An arginine on a loop of the acyl carrier protein from Actinomadura viridis offered a binder both a positive charge and a long stem to pack against. The rest of the site was largely leucine and alanine, edged with acidic residues. The binder was a nanobody, numbered here sequentially along its chain.

Target: MNGTPDGARDLGAQDLGTPDLGTLTAEVERIVTGGEPIDPRRPIGEQAAADSARMVELAIVLEDELGAELPDDADLRTLSVADLLALLP

Starting nanobody: QVQLQESGGGLVQAGGSLRLSCTYSGQTSSIIKSGWFRQAPGKERETVATIVFAVSLTQYADAVKGRFTISRDNAKDTVYLEMNSLKPEDTAVYYCASLVPVDTYSNETNWGQGTQVTVSS

Co-folded model of the target and the binder:
Amino acid sequence: MNGTPDGARDLGAQDLGTPDLGTLTAEVERIVTGGEPIDPRRPIGEQAAADSARMVELAIVLEDELGAELPDDADLRTLSVADLLALLP
Amino acid sequence: QVQLQESGGGLVQAGGSLRLSCTYSGQTSSIIKSGWFRQAPGKERETVATIVFAVSLTQYADAVKGRFTISRDNAKDTVYLEMNSLKPEDTAVYYCASLVPVDTYSNETNWGQGTQVTVSS
């Protein structure tokens, strides 16, 4: 037994339509940085001067296209791309 | 790496309460998300509750909403599942799990060994 129970879904299991971390990183780069690379493990705001319009666009993509439930008071600039992935269903 | 140890399971009468603990050790600052899962005999393991560490966002299975609470004590590297109004159908082995990075673009889930919860009539 390797500690993984039978038939279980894990915390990071992906289904069709849910991106992997690399795919989500590329989307955040496209939306927020205009293609400049970011480290998916560091907060977005530490790596990019993301204006509020780009952050609103990111929130819309996360909620409307990817099904995220974002906390009302979340400042996405304080989150990493890995954090954003963890918020997807 | 991160190791997980559950505790707090046991036998309890229907209507009772129990608190499970999951203590992490190792590189605990890397944990992105934690959760509790359960598996009853002959059934698939199911998600019970999750918490996303960066924003403390909690989510619950419909069957446990209003009765169970997931919470985190950052100072103790511990996540709890407080279970109230327990029912016989809550009987299962409960597993804690944590989502941690493997490399720049990959995560993995680490699992505890499980703790038995038995709810009698």

All structures and effects were computed, not measured, with each outcome resting on a model's assessment of the predicted interface. Each step was compared with the reference, the best design up to that point.

Initially, the binder's CDR3 made hydrogen bonds to that arginine, R41, while CDR1 and CDR2 lay against the target's A82, D83, A86 and L87. Framework and CDR3 residues also met the target's N-terminal stretch around L11.

Following G35F/L57N/Q59R/A97Y, the complex showed greatly impaired predicted binding. The binder's G35 and A97 had been near the target's L11, L57 had rested on its L87, and Q59 had grazed its E69. The variant could not be placed reliably. Added bulk and a lost hydrophobic contact were both possible causes.

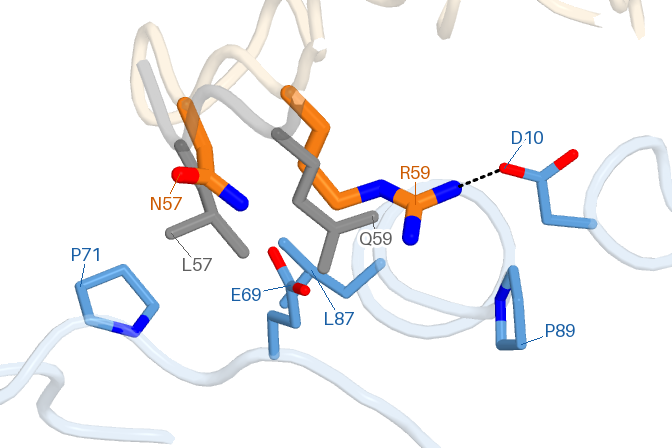
L57N and Q59R with the target's E69, P71 and L87, with old side chains in gray, new ones in orange and target residues in blue. Throughout, dashed lines are the polar contacts of just the one model drawn; the text follows the consensus of the predictions, so the two can differ.

Through K33L/V52T/P101I/N107Y the binder was modified next, and its predicted affinity fell sharply. K33 had hydrogen-bonded to the backbone of the target's A86, and N107 to its R41, while V52 and P101 had supplied packing. Leucine cannot make lysine's side-chain bond, but with no dependable pose, no single mutation could be blamed.

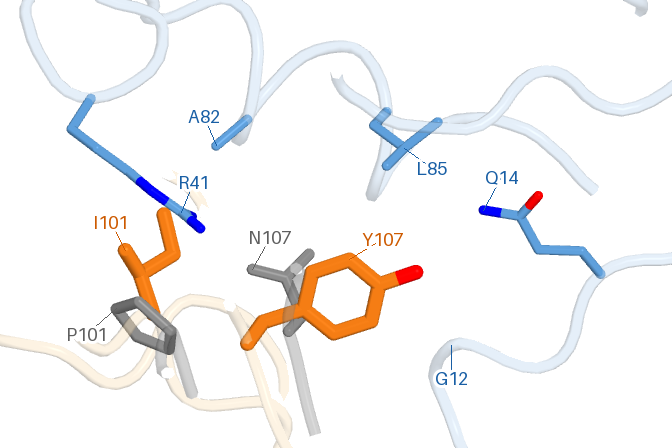
N107Y and P101I, laid onto the earlier pose, with the target's R41, A82 and L85.

For the L99F variant, binding was expected to be much weaker than the reference's. L99, in CDR3, had sat against the target's L11, and the variant found no convincing placement. A rigid ring may have fitted poorly where a branched aliphatic chain had served.

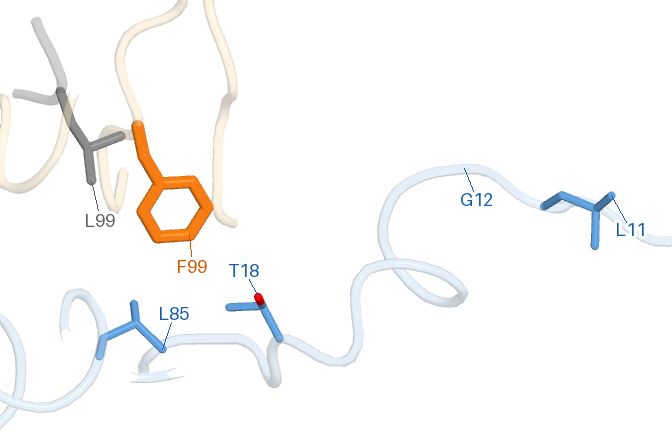
L99F with the target's L11 and L85.

When T104I was put into the binder, predicted affinity dropped steeply. This CDR3 threonine had touched the target's P40 and bonded through its backbone to R41. Isoleucine retains that backbone, so the old contacts did not explain the uncertain pose, although a nonpolar side chain may have suited the charged loop poorly.

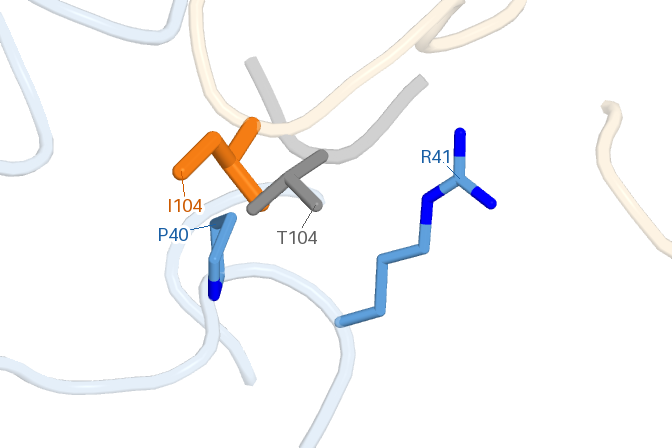
T104I with the target's P40 and R41.

Following S98N/L99P/D103G/Y105W, modelled binding was severely impaired. In CDR3, S98 and L99 had faced the target's L11, the D103 backbone had bonded to its R41, and Y105 had covered its G22, T25 and P40. No trustworthy pose emerged. Proline restricts a backbone and glycine loosens it, so the loop may have changed shape.

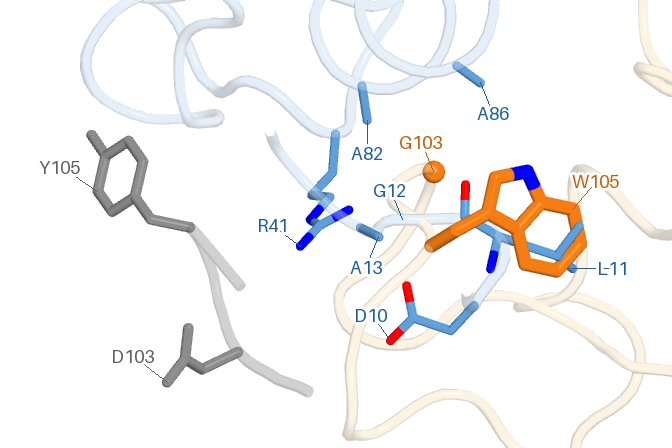
Y105W and D103G, laid onto the earlier pose, with the target's L11, R41 and A82.

With S34R as the modification, computed affinity fell. This CDR1 serine had only brushed the target's L11, and the arginine variant had no settled pose. So faint a contact offered little explanation.

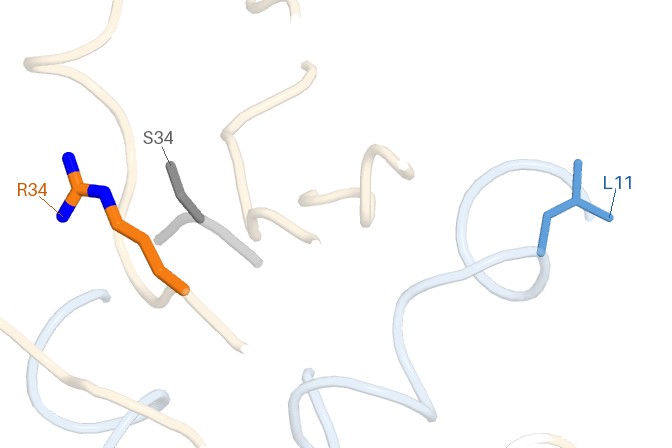
S34R with the target's L11.

The L57G/T104D/Y105E variant was expected to bind more weakly than the reference. It removed the leucine that met the target's L87 and the ring that covered its G22, T25 and P40, and replaced the threonine beside P40. The pose became uncertain, and the effect of the new acids could not be separated from the loss of packing.

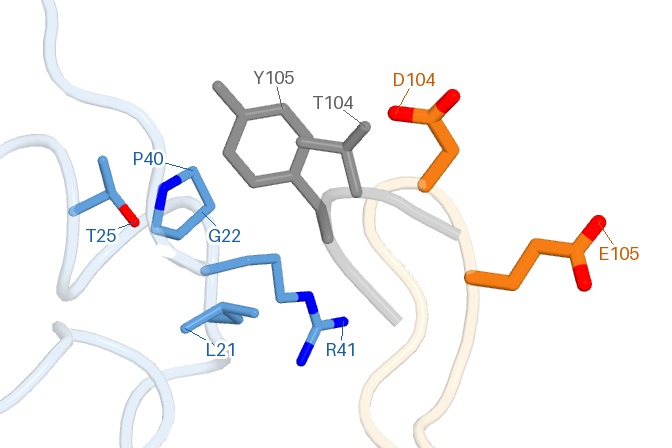
Y105E and T104D, laid onto the earlier pose, with the target's G22, T25, P40 and R41.

When S34A was introduced, predicted affinity fell a long way. Only a hydroxyl near the target's L11 was removed, yet the binder could no longer be placed with confidence. The contacts did not account for this.

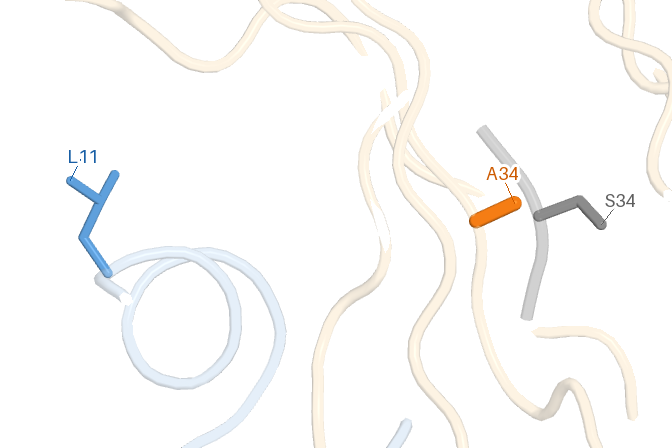
S34A with the target's L11.

Following P101V, the complex showed improved predicted binding, and this variant became the reference. The CDR3 proline had leaned on the target's R41, whereas valine reached both R41 and L21. Elsewhere, the binder's I32 gained packing on A86, its K33 a bond to the L88 backbone, and its L99 packing on L85. The binder's T104, S106 and N107 lost their hydrogen bonds to R41, so better hydrophobic seating apparently outweighed those bonds.

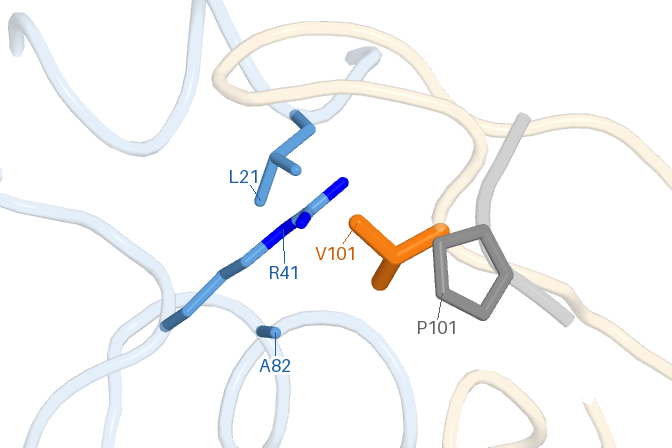
P101V with the target's L21, R41 and A82.

The binder was then modified through K33R/S34L/F53I/L57F, and its predicted affinity rose, so all four mutations were carried forward. R33 kept lysine's bonds to the backbone of the target's A86 and L88, while positions 34 and 53 made no lasting contact before or after. In CDR2, L57 had by now only skimmed the target's E69 and L87, but F57 lay across E69, L70, P71 and L87. The pose shifted, costing the binder's V55 its packing on L79 and its Q59 a hydrogen bond to E69. The ring was a plausible source of the gain, though this step did not isolate it.

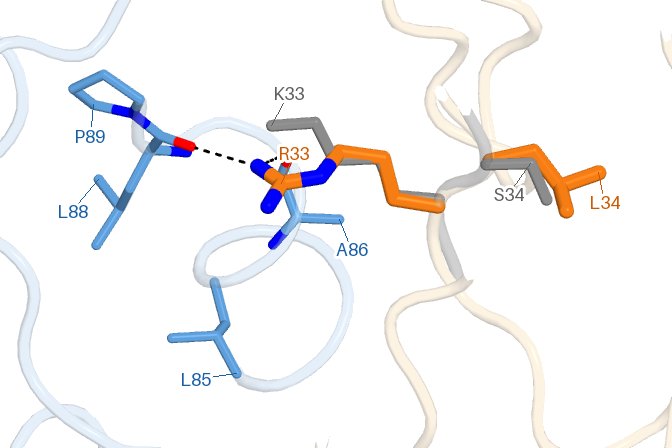
K33R and S34L with the target's L85, A86, L88 and P89.

For the F57K variant, expected binding was weaker than the reference's. Lysine retained packing on the target's E69 but lost L70, P71 and L87, and it formed no salt bridge. This patch seemed to favor nonpolar coverage over a complementary charge.

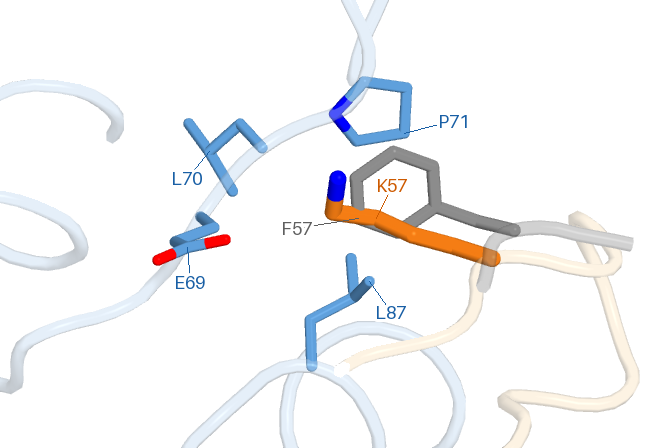
F57K with the target's E69, L70, P71 and L87.

Putting V52I/F57Y/T104N/S106V into the binder lowered predicted affinity greatly. I52 kept valine's contacts with the target's A86 and L87, V106 stayed marginal to its L21, and N104 added a hydrogen bond to its R41. However, Y57 met P71 and A74, leaving E69, L70 and L87. The binder's Y105 also came off T25 and P40, although its I32 gained L85. The lost packing may have outweighed these gains.

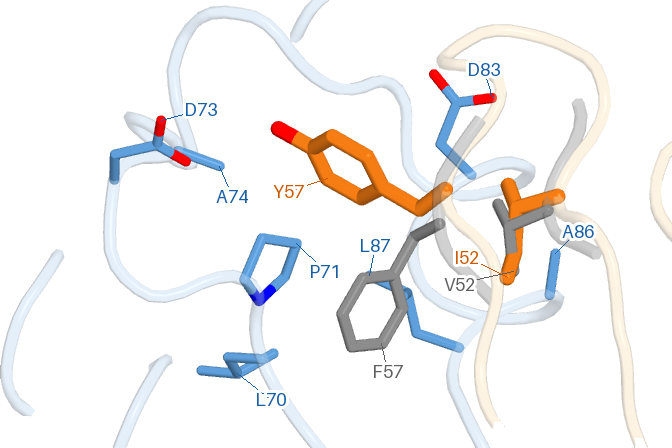
F57Y and V52I with the target's P71, A74, A86 and L87.

Following F57I, the complex showed impaired binding in the prediction. Isoleucine held on to the target's P71 and L87 but not E69 or L70. Hydrophobicity alone appeared insufficient, with the breadth of the ring also counting.

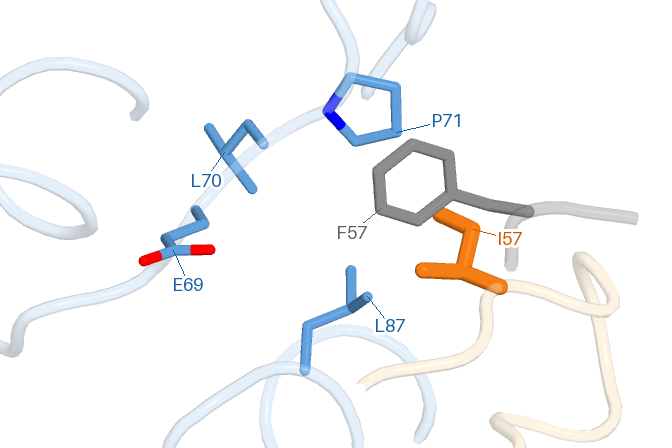
F57I with the target's E69, L70, P71 and L87.

Through R33V/F57Y/Q59Y/T104L, the binder's computed affinity fell sharply. Valine could not reproduce R33's bonds to the backbone of the target's A86 and L88. The other mutations altered the ring over its P71, a glutamine at the rim near its E69 and the threonine on its P40. Without a reliable pose, their shares remained unknown.

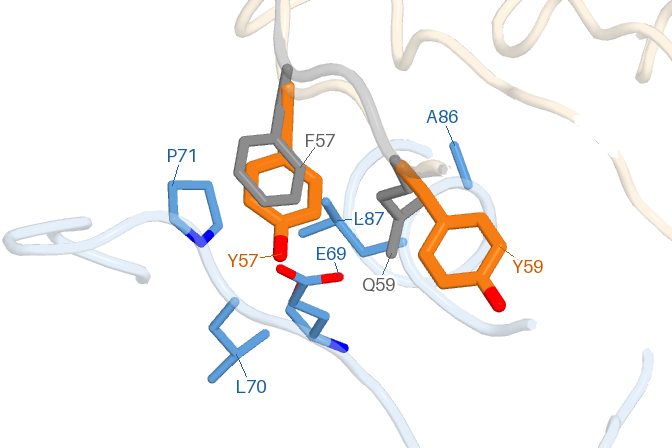
F57Y and Q59Y, laid onto the earlier pose, with the target's E69, P71 and L87.

The V55I/S56D/T104D variant was expected to bind more strongly than the reference, and replaced it. In CDR2, position 55 still only grazed the target's P71 and L79, and position 56 still had no stable contact. D104 kept threonine's packing on P40 and added a salt bridge to R41, despite lying near the target's like-charged D39. The binder's I32 gained packing on L85 and its Q59 on E69, while its Y105 lost packing on T25 and P40 and its N107 on L21. The salt bridge was the likeliest benefit, but T104D had earlier appeared in a losing combination, so its value probably depended on context.

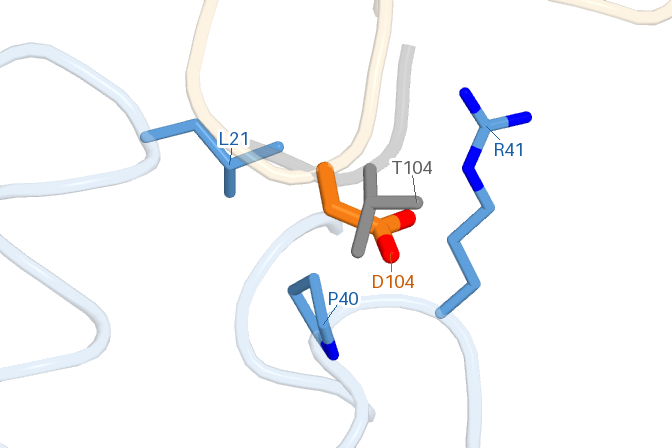
T104D with the target's L21, P40 and R41.

When F57Y/D103N/Y105L/N107W was put into the binder, predicted affinity dropped heavily and the pose became doubtful. F57 had covered the target's P71 patch, D103 had been peripheral, and Y105 had bonded backbone to backbone with the target's G22. N107 had nestled against the target's D20 and L85 and bonded to the L21 backbone, a role that bulky tryptophan might fill badly.

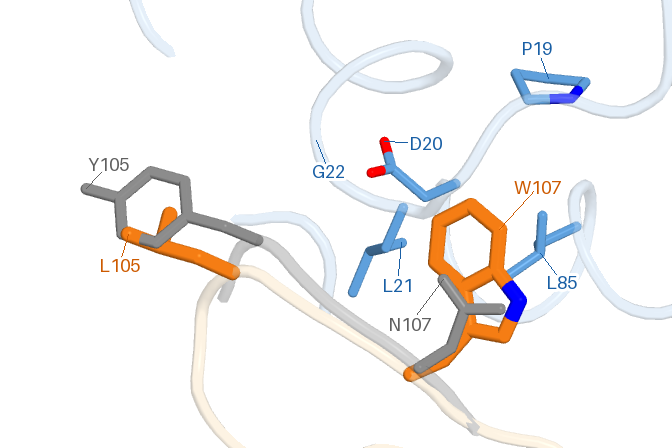
N107W and Y105L, laid onto the earlier pose, with the target's D20, L21, G22 and L85.

Following R33T/A54E/D104N, modelled binding was greatly impaired, with no credible pose. The mutations shortened the side chain that reached the backbone of the target's A86 and L88, put an acid where alanine had touched its D83, and neutralized the partner of its R41. Any of these could have contributed.

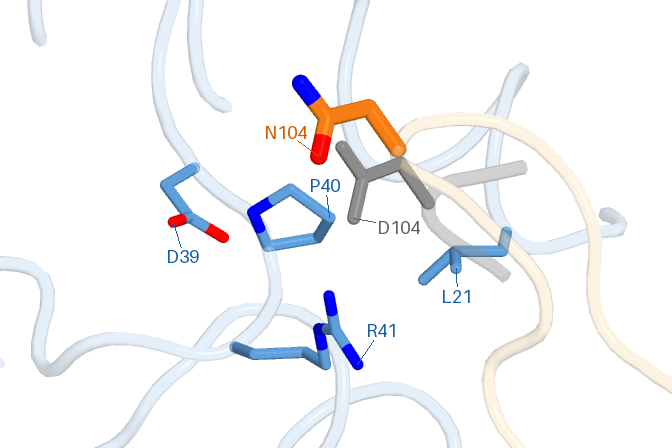
D104N with the target's D39, P40 and R41.

With the binder modified through D104F, predicted affinity fell steeply. Phenylalanine rested on the target's D39 and P40, relieving the like-charge pairing but giving up the salt bridge to R41. This single mutation suggested that the bridge was worth more than the repulsion cost.

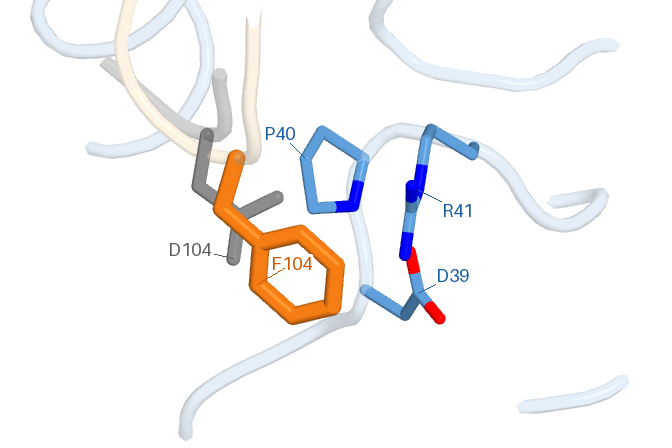
D104F with the target's D39, P40 and R41, the old binder laid onto the new pose.

For the V52H/I55M/F57V variant, binding was expected to be far weaker than the reference's. H52 kept the target's A86 and L87 and added packing and a hydrogen bond at D83, while M55 settled onto P71, L79 and L87. V57, however, retained only P71, and the binder's Q59 left E69. The new contacts apparently did not compensate, consistent with the other replacements of F57.

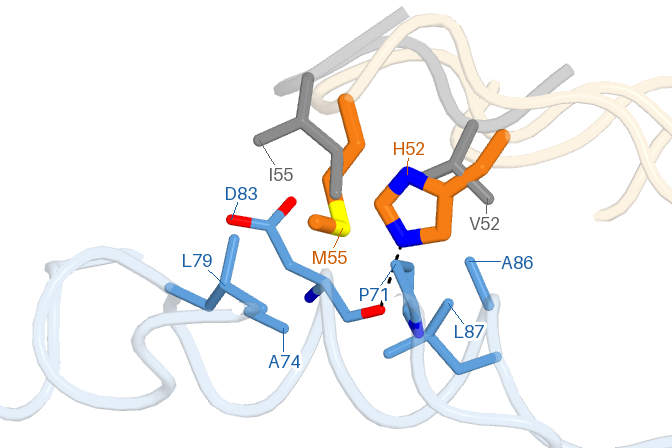
V52H and I55M with the target's P71, L79, D83, A86 and L87.

The best design overall carried K33R/S34L/F53I/V55I/S56D/L57F/P101V/T104D. It had a confidently modelled interface and was predicted to bind far better than the starting nanobody.

Final nanobody: QVQLQESGGGLVQAGGSLRLSCTYSGQTSSIIRLGWFRQAPGKERETVATIVIAIDFTQYADAVKGRFTISRDNAKDTVYLEMNSLKPEDTAVYYCASLVVVDDYSNETNWGQGTQVTVSS

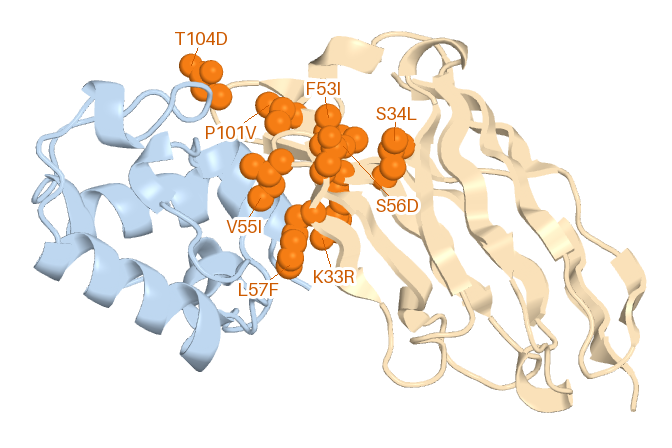
The whole final complex, with the target in pale blue, the binder in pale orange and side chains that differ from the start as orange spheres.

The predictions favored a binder that covered the target's nonpolar surface from A82 to L87 and anchored itself with polar contacts at the edges. The binder's I32, V52 and L99 supplied aliphatic packing there, with small A54 against the target's D83. The clearest preferences were phenylalanine at binder position 57, spanning the target's E69, P71 and L87; valine at 101, touching its L21 and R41; and, in this setting, aspartate at 104, paired with R41. A long hydrogen-bond donor at 33 reached the target's backbone at A86 and L88, while the binder's Y105 and N107 bonded to the backbone at G22 and L21.

Single mutations argued against lysine or isoleucine at 57, phenylalanine at 99, large nonpolar residues at 104, and alanine or arginine at 34. Tyrosine at 57 and shorter side chains at 33 also fared badly, though only in combinations. Across the steps, the predictions did not favor an extra hydrogen bond when it came with the loss of broad packing.